# Editing an antibody Fv against a DUF6894 domain

The target is a DUF6894 domain-containing protein from Sphingomonadales: MPRYYFNVCCDRFEATDVVGEYCRDRTAAHQEALRAARAIVRKQLSAEELPQRGWIEVEDERHRTILRVPLRSVAY

The starting Fv, numbered sequentially along each chain: VH: EVQLVQSGAEVKKPGSSVKVSCKASGGIFSRSAISWVRQAPGQGLEWMGGYKPRRGKSNYAQKFQGRVTITADESTSTAYMELSSLRSEDTAVYYCARGGEIKTKRMRIHWLAFAYWGQGTLVTVSS VL: DIQMTQSPSSLSASVGDRVTITCRASQSVSYFLNWYQQKPGKAPKLLIYDASNLQSGVPSRFSGSGSGTDFTLTISSLQPEDFATYYCQQSNFVSPTFGQGTKLEIK

This is the structural model for those sequences.
């Protein structure tokens, strides 16, 4: 299975995934990014700017960005 | 230990350009943002822009858009700030700055509270 | 851009005094407000991050408080080495912005 990296980017901080996760394909990596985004939004109940100005950046094994998931897209 | 060492002072004429360097050591350069902040004599601090090495992208404050270029060379762990069309109002000390870093088992986290600063580079623009 | 306004612009105080400096944002920055100390000829030094967290190596006489638009830096017992200029800086928005500074002088 390919390895994907799930970075958290926003105005306040950037968190770089140095371990990664194995996913079957890009569709599975997209679903994992959505799960990660929902978890971040749920934990940041009072941090309104994070959902509006943040995203999960998914990289492939070569560290190329293949998709982004805005945190605000999962806030509702 | 993170250290940021900047290039030396410069004297420039109006209309010219200046390029200031900032060499980082003691940390992982390729995954952390570098910002540039300037301070005119007797004045406060002004964020100019930053470089995000993940995709080689730079963001600029609106005031400097079109005049400033921020780049990096990962092989030498060096960031650069180039300011063009210099005016006397650009006389200032130019700092590079970097957020703090926390390492966990999985994540390397950087934030925009500038914990690390270069020593500053005086750029004087005079006719 | 978010405007950050500090009060006072300058003040004089004696060693041992309790000093309070305020910072007001033009709109809410939540808790994402940092404080720096700067001495002449030196780069700024981070004191407080995210409103109230003391940076490593900073004396405990420094403290920060506030949220939203109103923030305070307090020095509980002023020391000779605390005479400097202090800046607040918001980090909640894409373009961080700094307050105009507060110069703290010896009386």
């Amino acid at each position: 299975m390919p390895r994907y990296y799930f970075n958290v980017c926003c105005d306040r901080f950037e968190a770089t995934d140095v371990v990664g996760e194995y996913c079957r394909d890009r569709t599975a990596a997209h679903q994992e990014a959505l799960r990660a985004a929902r978890a971040i939004v749920r934990k940041q109940l009072s941090a309104e700017e994070l959902p509006q100005r943040g995203w999960i950046e998914v990289e492939d094994e070569r560290h190329r960005t293949i998709l982004r998931v805005p945190l605000r897209s999962v806030a509702y | 230990e993170v250290q940021l060492v900047q290039s030396g002072a410069e004297v420039k004429k109006p209309g010219s350009s200046v390029k200031v360097s900032c060499k980082a050591s003691g940390g992982i350069f390729s995954r952390s943002a570098i910002s540039w902040v300037r301070q005119a004599p007797g004045q406060g601090l002004e964020w100019m822009g930053g470089y995000k090495p993940r995709r080689g992208k730079s963001n600029y404050a609106q005031k400097f858009q079109g005049r400033v270029t921020i780049t990096a060379d990962e092989s030498t762990s060096t960031a650069y700030m180039e300011l063009s069309s210099l005016r006397s109002e650009d006389t200032a000390v130019y700092y590079c700055a970097r957020g703090g870093e926390i390492k966990t088992k999985r994540m390397r986290i950087h934030w925009l509270a500038f914990a690390y600063w270069g020593q500053g580079t005086l750029v004087t623009v005079s006719s | 851009d978010i405007q950050m306004t500090q009060s006072p612009s300058s003040l004089s105080a004696s060693v041992g005094d309790r000093v309070t400096i305020t910072c007001r944002a033009s709109q809410s920055v939540s808790y994402f407000l940092n404080w720096y100390q700067q001495k002449p000829g030196k780069a700024p030094k981070l004191l407080i991050y995210d409103a109230s967290n003391l940076q490593s190596g900073v004396p405990s006489r420094f403290s920060g408080s506030g949220s939203g638009t109103d923030f305070t830096l307090t020095i509980s017992s002023l020391q000779p080495e605390d005479f400097a200029t202090y800046y607040c800086q918001q980090s909640n928005f894409v373009s961080p912005t700094f307050g105009q500074g507060t110069k703290l002088e010896i009386k």

All structures and changes in binding described here are predicted, not measured.

Trial 1. With heavy-chain R55Q and light-chain F32D/N92H/F93T, predicted affinity stays about level with the parent sequence. In CDR-H2, Q55 escapes the like charge of target R68, hydrogen-bonds to the backbone of target C10 and meets target W55. Light-chain D32 trades packing against target R12 for a salt bridge, H92 hydrogen-bonds to that arginine, and T93 only grazes it. The pose shifts, however, and heavy-chain R31 loses target T16 and H63. Gains and losses may cancel, and the edits are dropped.

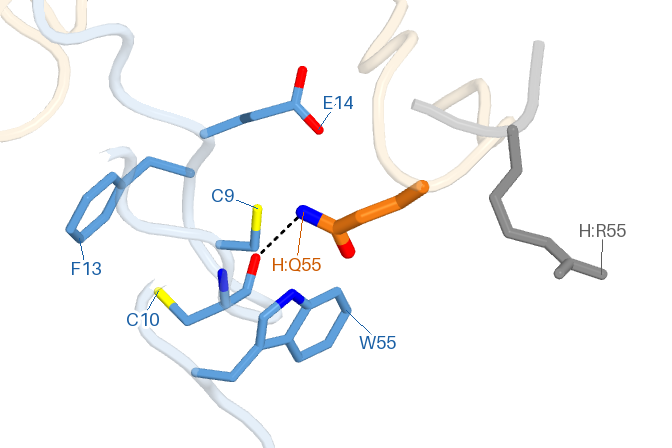
Heavy-chain R55Q near target C10, E14 and W55, with the old binder laid onto the new pose, the old side chain gray, the new one orange and target residues blue. Only one of the repeated predictions is pictured each time, with dashes for its possible hydrogen bonds; the text goes by what most predictions agree on, which may be fewer bonds.

Trial 2. Carrying heavy-chain M107V, the binder is predicted to bind worse than the parent sequence. In CDR-H3, M107 lies along target strand residues A15, T16 and D17. The variant cannot be placed reliably, but a short, branched valine probably covers less of that stretch. Methionine stays.

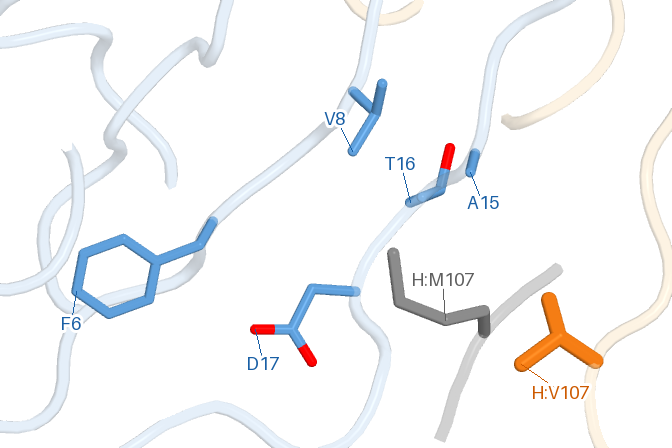
Heavy-chain M107V, laid onto the earlier pose, beside target A15, T16 and D17.

Trial 3. Heavy-chain R106E lowers predicted affinity relative to the parent sequence. This CDR-H3 arginine forms salt bridges with target D17 and E21, rests against V19 and makes a backbone hydrogen bond with V18. The variant's pose is uncertain, though a glutamate facing those acids would presumably turn attraction into repulsion. Arginine is kept.

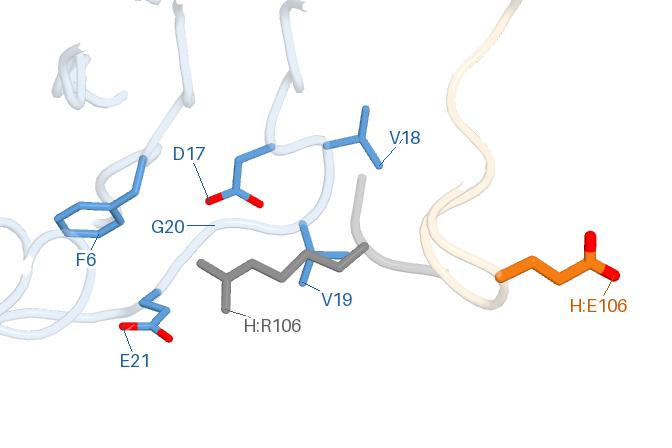
Heavy-chain R106E, laid onto the earlier pose, near target D17, V19 and E21.

Trial 4. Carrying heavy-chain M107Y/R108I/L112A and light-chain N92S, the binder is expected to attach more firmly. Heavy-chain Y107 covers target A15 and D17, while I108 keeps the backbone hydrogen bond to target T16 and adds nonpolar contact with V18. Heavy-chain A112 and light-chain S92 remain marginal contacts near target R12. Better packing along the strand is a plausible cause, although no edit is isolated. This becomes the parent sequence.

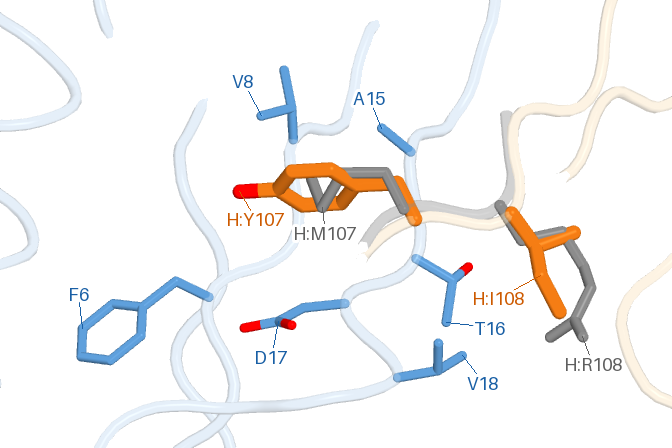
Heavy-chain M107Y/R108I along target A15, T16, D17 and V18.

Trial 5. With heavy-chain I109K, predicted affinity falls far below that of the parent sequence. I109, in CDR-H3, sits against target A15. No dependable pose emerges for the lysine, whose charge is probably ill suited to this nonpolar spot. The edit is discarded.

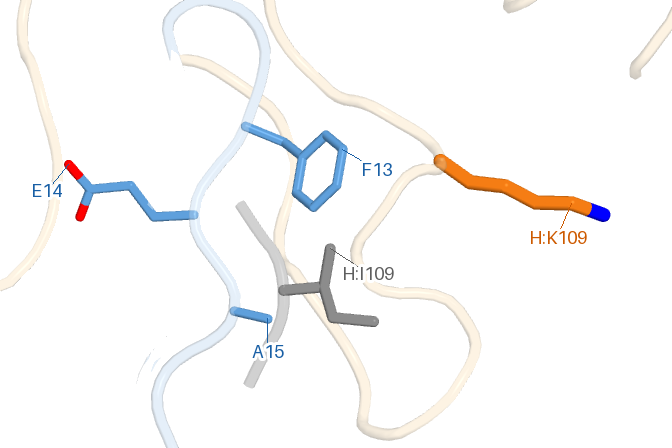
Heavy-chain I109K, laid onto the earlier pose, beside target F13, E14 and A15.

Trial 6. Carrying heavy-chain R55M, the binder is predicted to bind much like the parent sequence. In the current model, R55 touches target C9 and W55 and forms a salt bridge with E14. Methionine gives up the bridge and settles against target C10, R53 and W55, so new packing may offset the lost charge pair. The parent sequence is unchanged.

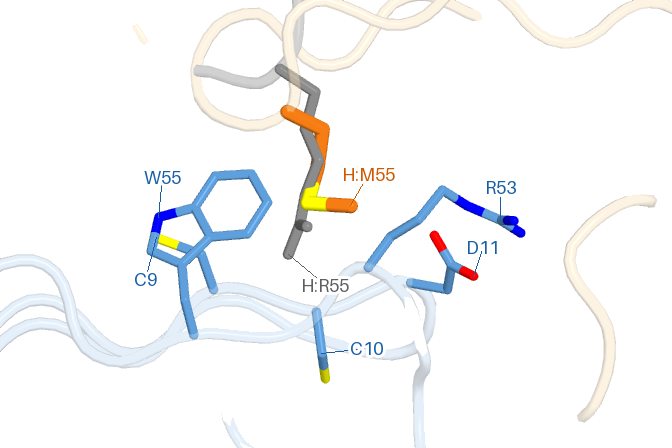
Heavy-chain R55M near target C10, R53 and W55, with the old binder laid onto the new pose.

Trial 7. Light-chain F32V raises predicted affinity over the parent sequence. In CDR-L1, phenylalanine contacts target R12, whereas valine fits against both D11 and R12 in that loop. Light-chain S30 also gains target E49, and heavy-chain R54 and I109 gain target T16 and F13, respectively. The smaller side chain may let the Fv seat more closely. V32 is carried forward.

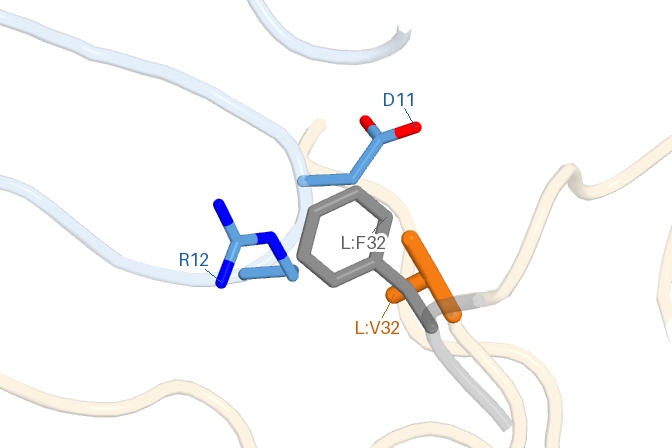
Light-chain F32V beside target D11 and R12, with the old binder laid onto the new pose.

Trial 8. Carrying heavy-chain K105R/R106P and light-chain Y31F, the binder is expected to attach far less firmly. Heavy-chain K105 only brushes target V19, as light-chain Y31 does target E49, but R106 holds the salt bridges to target D17 and E21. Proline has neither the charge nor a backbone NH, making it the likeliest culprit, though the edits come together and the pose is unresolved. None is kept.

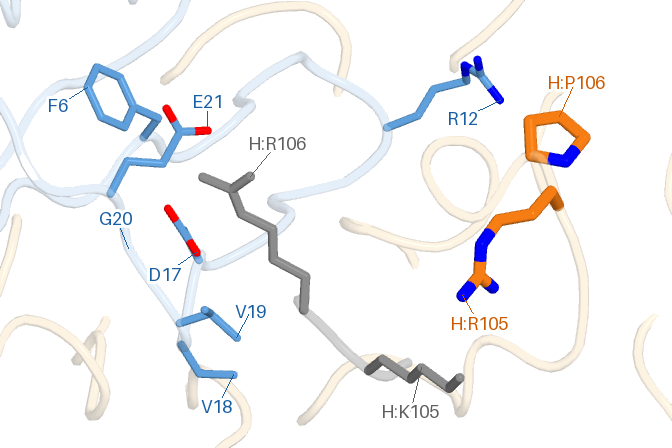
Heavy-chain K105R/R106P, laid onto the earlier pose, near target D17, V18, V19 and E21.

Trial 9. With heavy-chain Y107G, predicted affinity drops far below that of the parent sequence. Glycine removes the ring that covers target A15 and D17 and may also loosen CDR-H3. There is no trustworthy pose, but alongside M107V the result suggests that this position needs a large side chain. Tyrosine stays.

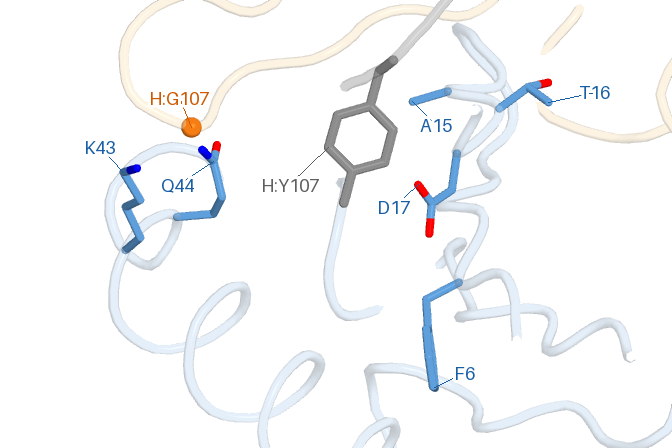
Heavy-chain Y107G, laid onto the earlier pose, beside target A15, T16 and D17.

Trial 10. Carrying heavy-chain Y107K and light-chain S30N/D50H/S92N, the binder is predicted to bind far worse than the parent sequence. The edits replace the ring over target A15 and D17, the serine that hydrogen-bonds to target E49, and the CDR-L2 aspartate that forms a salt bridge with target R12. Light-chain S92 has only a glancing contact with target D11. With several losses possible and no clear pose, the cause cannot be assigned. The set is dropped.

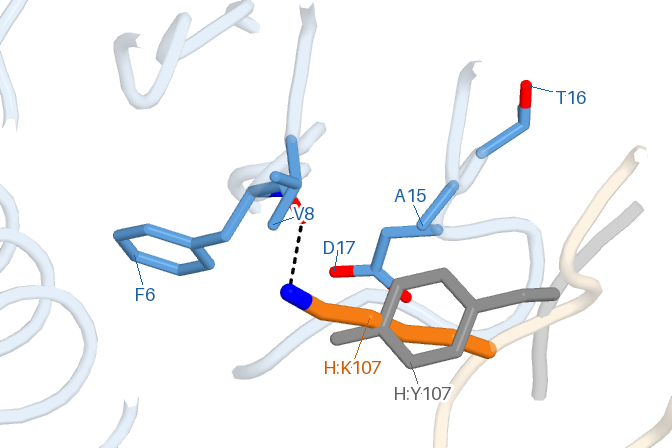
Heavy-chain Y107K near target A15, T16 and D17.

Trial 11. Heavy-chain H110L increases predicted affinity relative to the parent sequence. Histidine and leucine make the same backbone hydrogen bond from CDR-H3 to target E14. The only new contact brings heavy-chain R55 near the like charge of target R68, so the contacts do not explain the gain. L110 is carried forward.

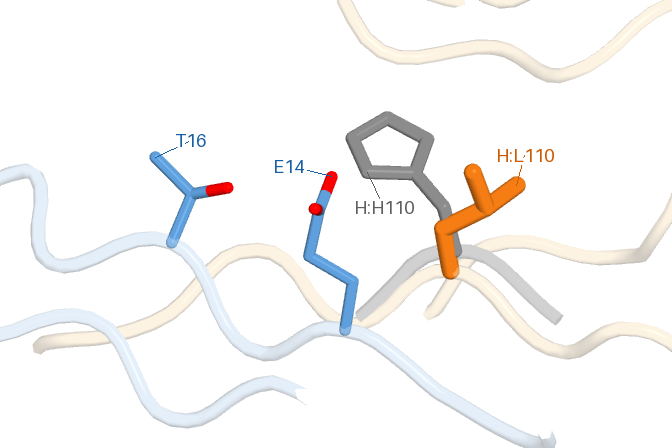
Heavy-chain H110L beside target E14 and T16.

Trial 12. Carrying heavy-chain R31Y/R54Y/R55K, the binder is expected to attach more firmly. In CDR-H1, Y31 keeps target T16 and adds V18. In CDR-H2, Y54 gives up salt bridges to target E14 and E59 but lies against T16, E59 and H63, hydrogen-bonding to E59. K55 pairs with target E57 and E59 rather than E14 and E57, hydrogen-bonds to T65 and no longer crowds R68. Broader packing and a better-placed charge may both contribute, and the variant becomes the parent sequence.

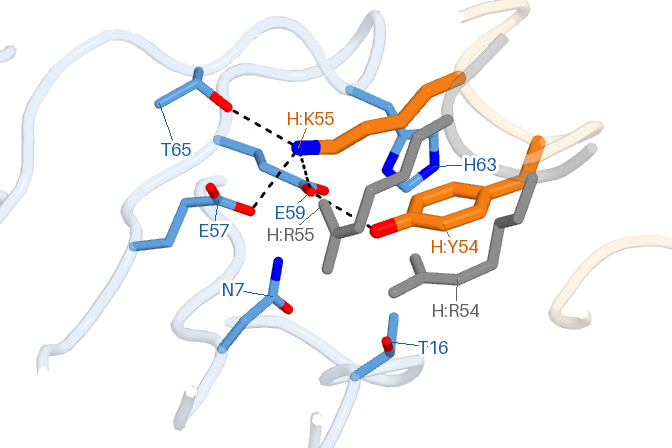
Heavy-chain R54Y/R55K near target T16, E57, E59, H63 and T65, with the old binder laid onto the new pose.

Trial 13. With heavy-chain W111L, predicted affinity is about that of the parent sequence. This CDR-H3 tryptophan rests on target R12 and F13, which leucine hardly reaches. Light-chain S30 loses target R53, while heavy-chain Y54 gains a hydrogen bond to target N7, perhaps in compensation. The large ring appears dispensable, but W111 stays.

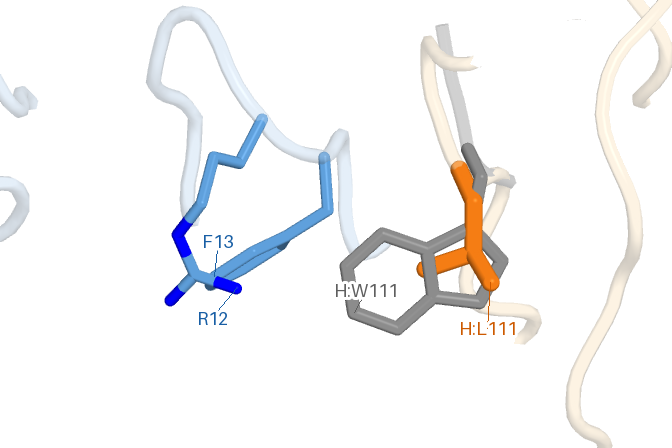
Heavy-chain W111L beside target R12 and F13.

Trial 14. Carrying light-chain V29D, the binder is predicted to bind far worse than the parent sequence. Valine only skims target R53, and aspartate only skims Q52. Elsewhere, heavy-chain K55 loses target T65, heavy-chain W111 loses target R12 and light-chain S30 loses target R53. Position 29 commonly points inward to support CDR-L1, so a charge there may distort the loop. Valine is kept.

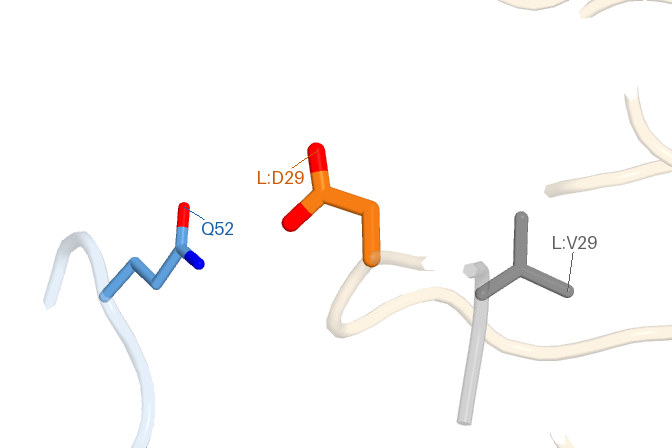
Light-chain V29D near target Q52, with the old binder laid onto the new pose.

Trial 15. Heavy-chain L110P with light-chain S91P/S92E/F93T sharply lowers predicted affinity relative to the parent sequence, and the pose is uncertain. Proline at 110 could disrupt the backbone pairing with target E14 that histidine and leucine both allow. In CDR-L3, the edits put a proline and an acid near target D11 and remove a ring from target F13 and E14. Any of these could contribute, and none is retained.

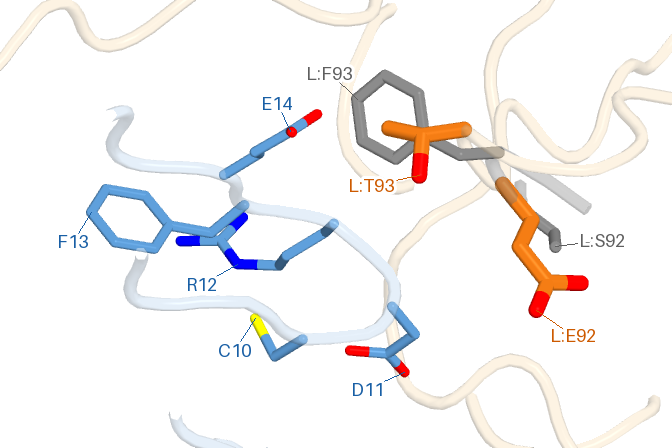
Light-chain S92E/F93T near target D11, R12, F13 and E14.

The best design comes from trial 12, carries the edits of trials 4, 7 and 11 as well, and is predicted to bind far better than the start, with a confidently modelled interface: VH: EVQLVQSGAEVKKPGSSVKVSCKASGGIFSYSAISWVRQAPGQGLEWMGGYKPYKGKSNYAQKFQGRVTITADESTSTAYMELSSLRSEDTAVYYCARGGEIKTKRYIILWAAFAYWGQGTLVTVSS VL: DIQMTQSPSSLSASVGDRVTITCRASQSVSYVLNWYQQKPGKAPKLLIYDASNLQSGVPSRFSGSGSGTDFTLTISSLQPEDFATYYCQQSSFVSPTFGQGTKLEIK

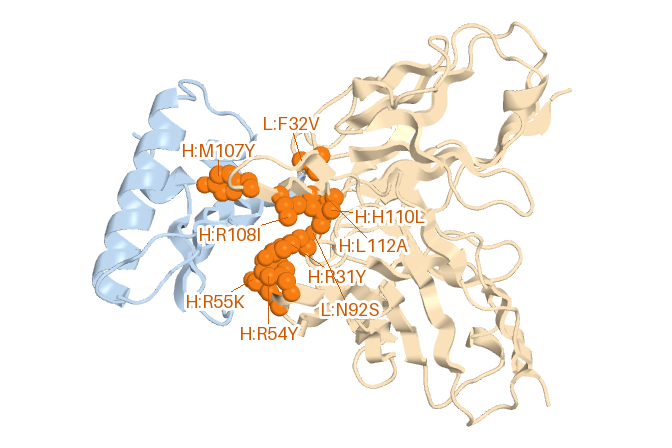
The whole final complex, with the target pale blue, the binder pale orange and side chains that differ from the start as orange spheres.

The predictions favor a CDR-H3 that runs along the target from R12 to V18, pairing backbone to backbone through heavy-chain 106, 108, 110 and 112. They favor arginine at heavy-chain 106 for target D17 and E21, a large uncharged side chain at 107, isoleucine at 108 and 109, and leucine at 110, while 111 tolerates leucine as well as tryptophan. Tyrosines at heavy-chain 31 and 54 and lysine at 55, favored as a set, cover target T16, V18 and the acidic E57/E59 patch, and heavy-chain K52 pairs with target E14. Light-chain V32 and D50 meet the target's D11/R12 loop, with light-chain F93 against target F13 and E14. The predictions argue against an acid at heavy-chain 106, a small residue at 107, and a charge at heavy-chain 109 or light-chain 29. Prolines in the paired stretch of CDR-H3 also look unfavorable, though they appear only alongside other edits.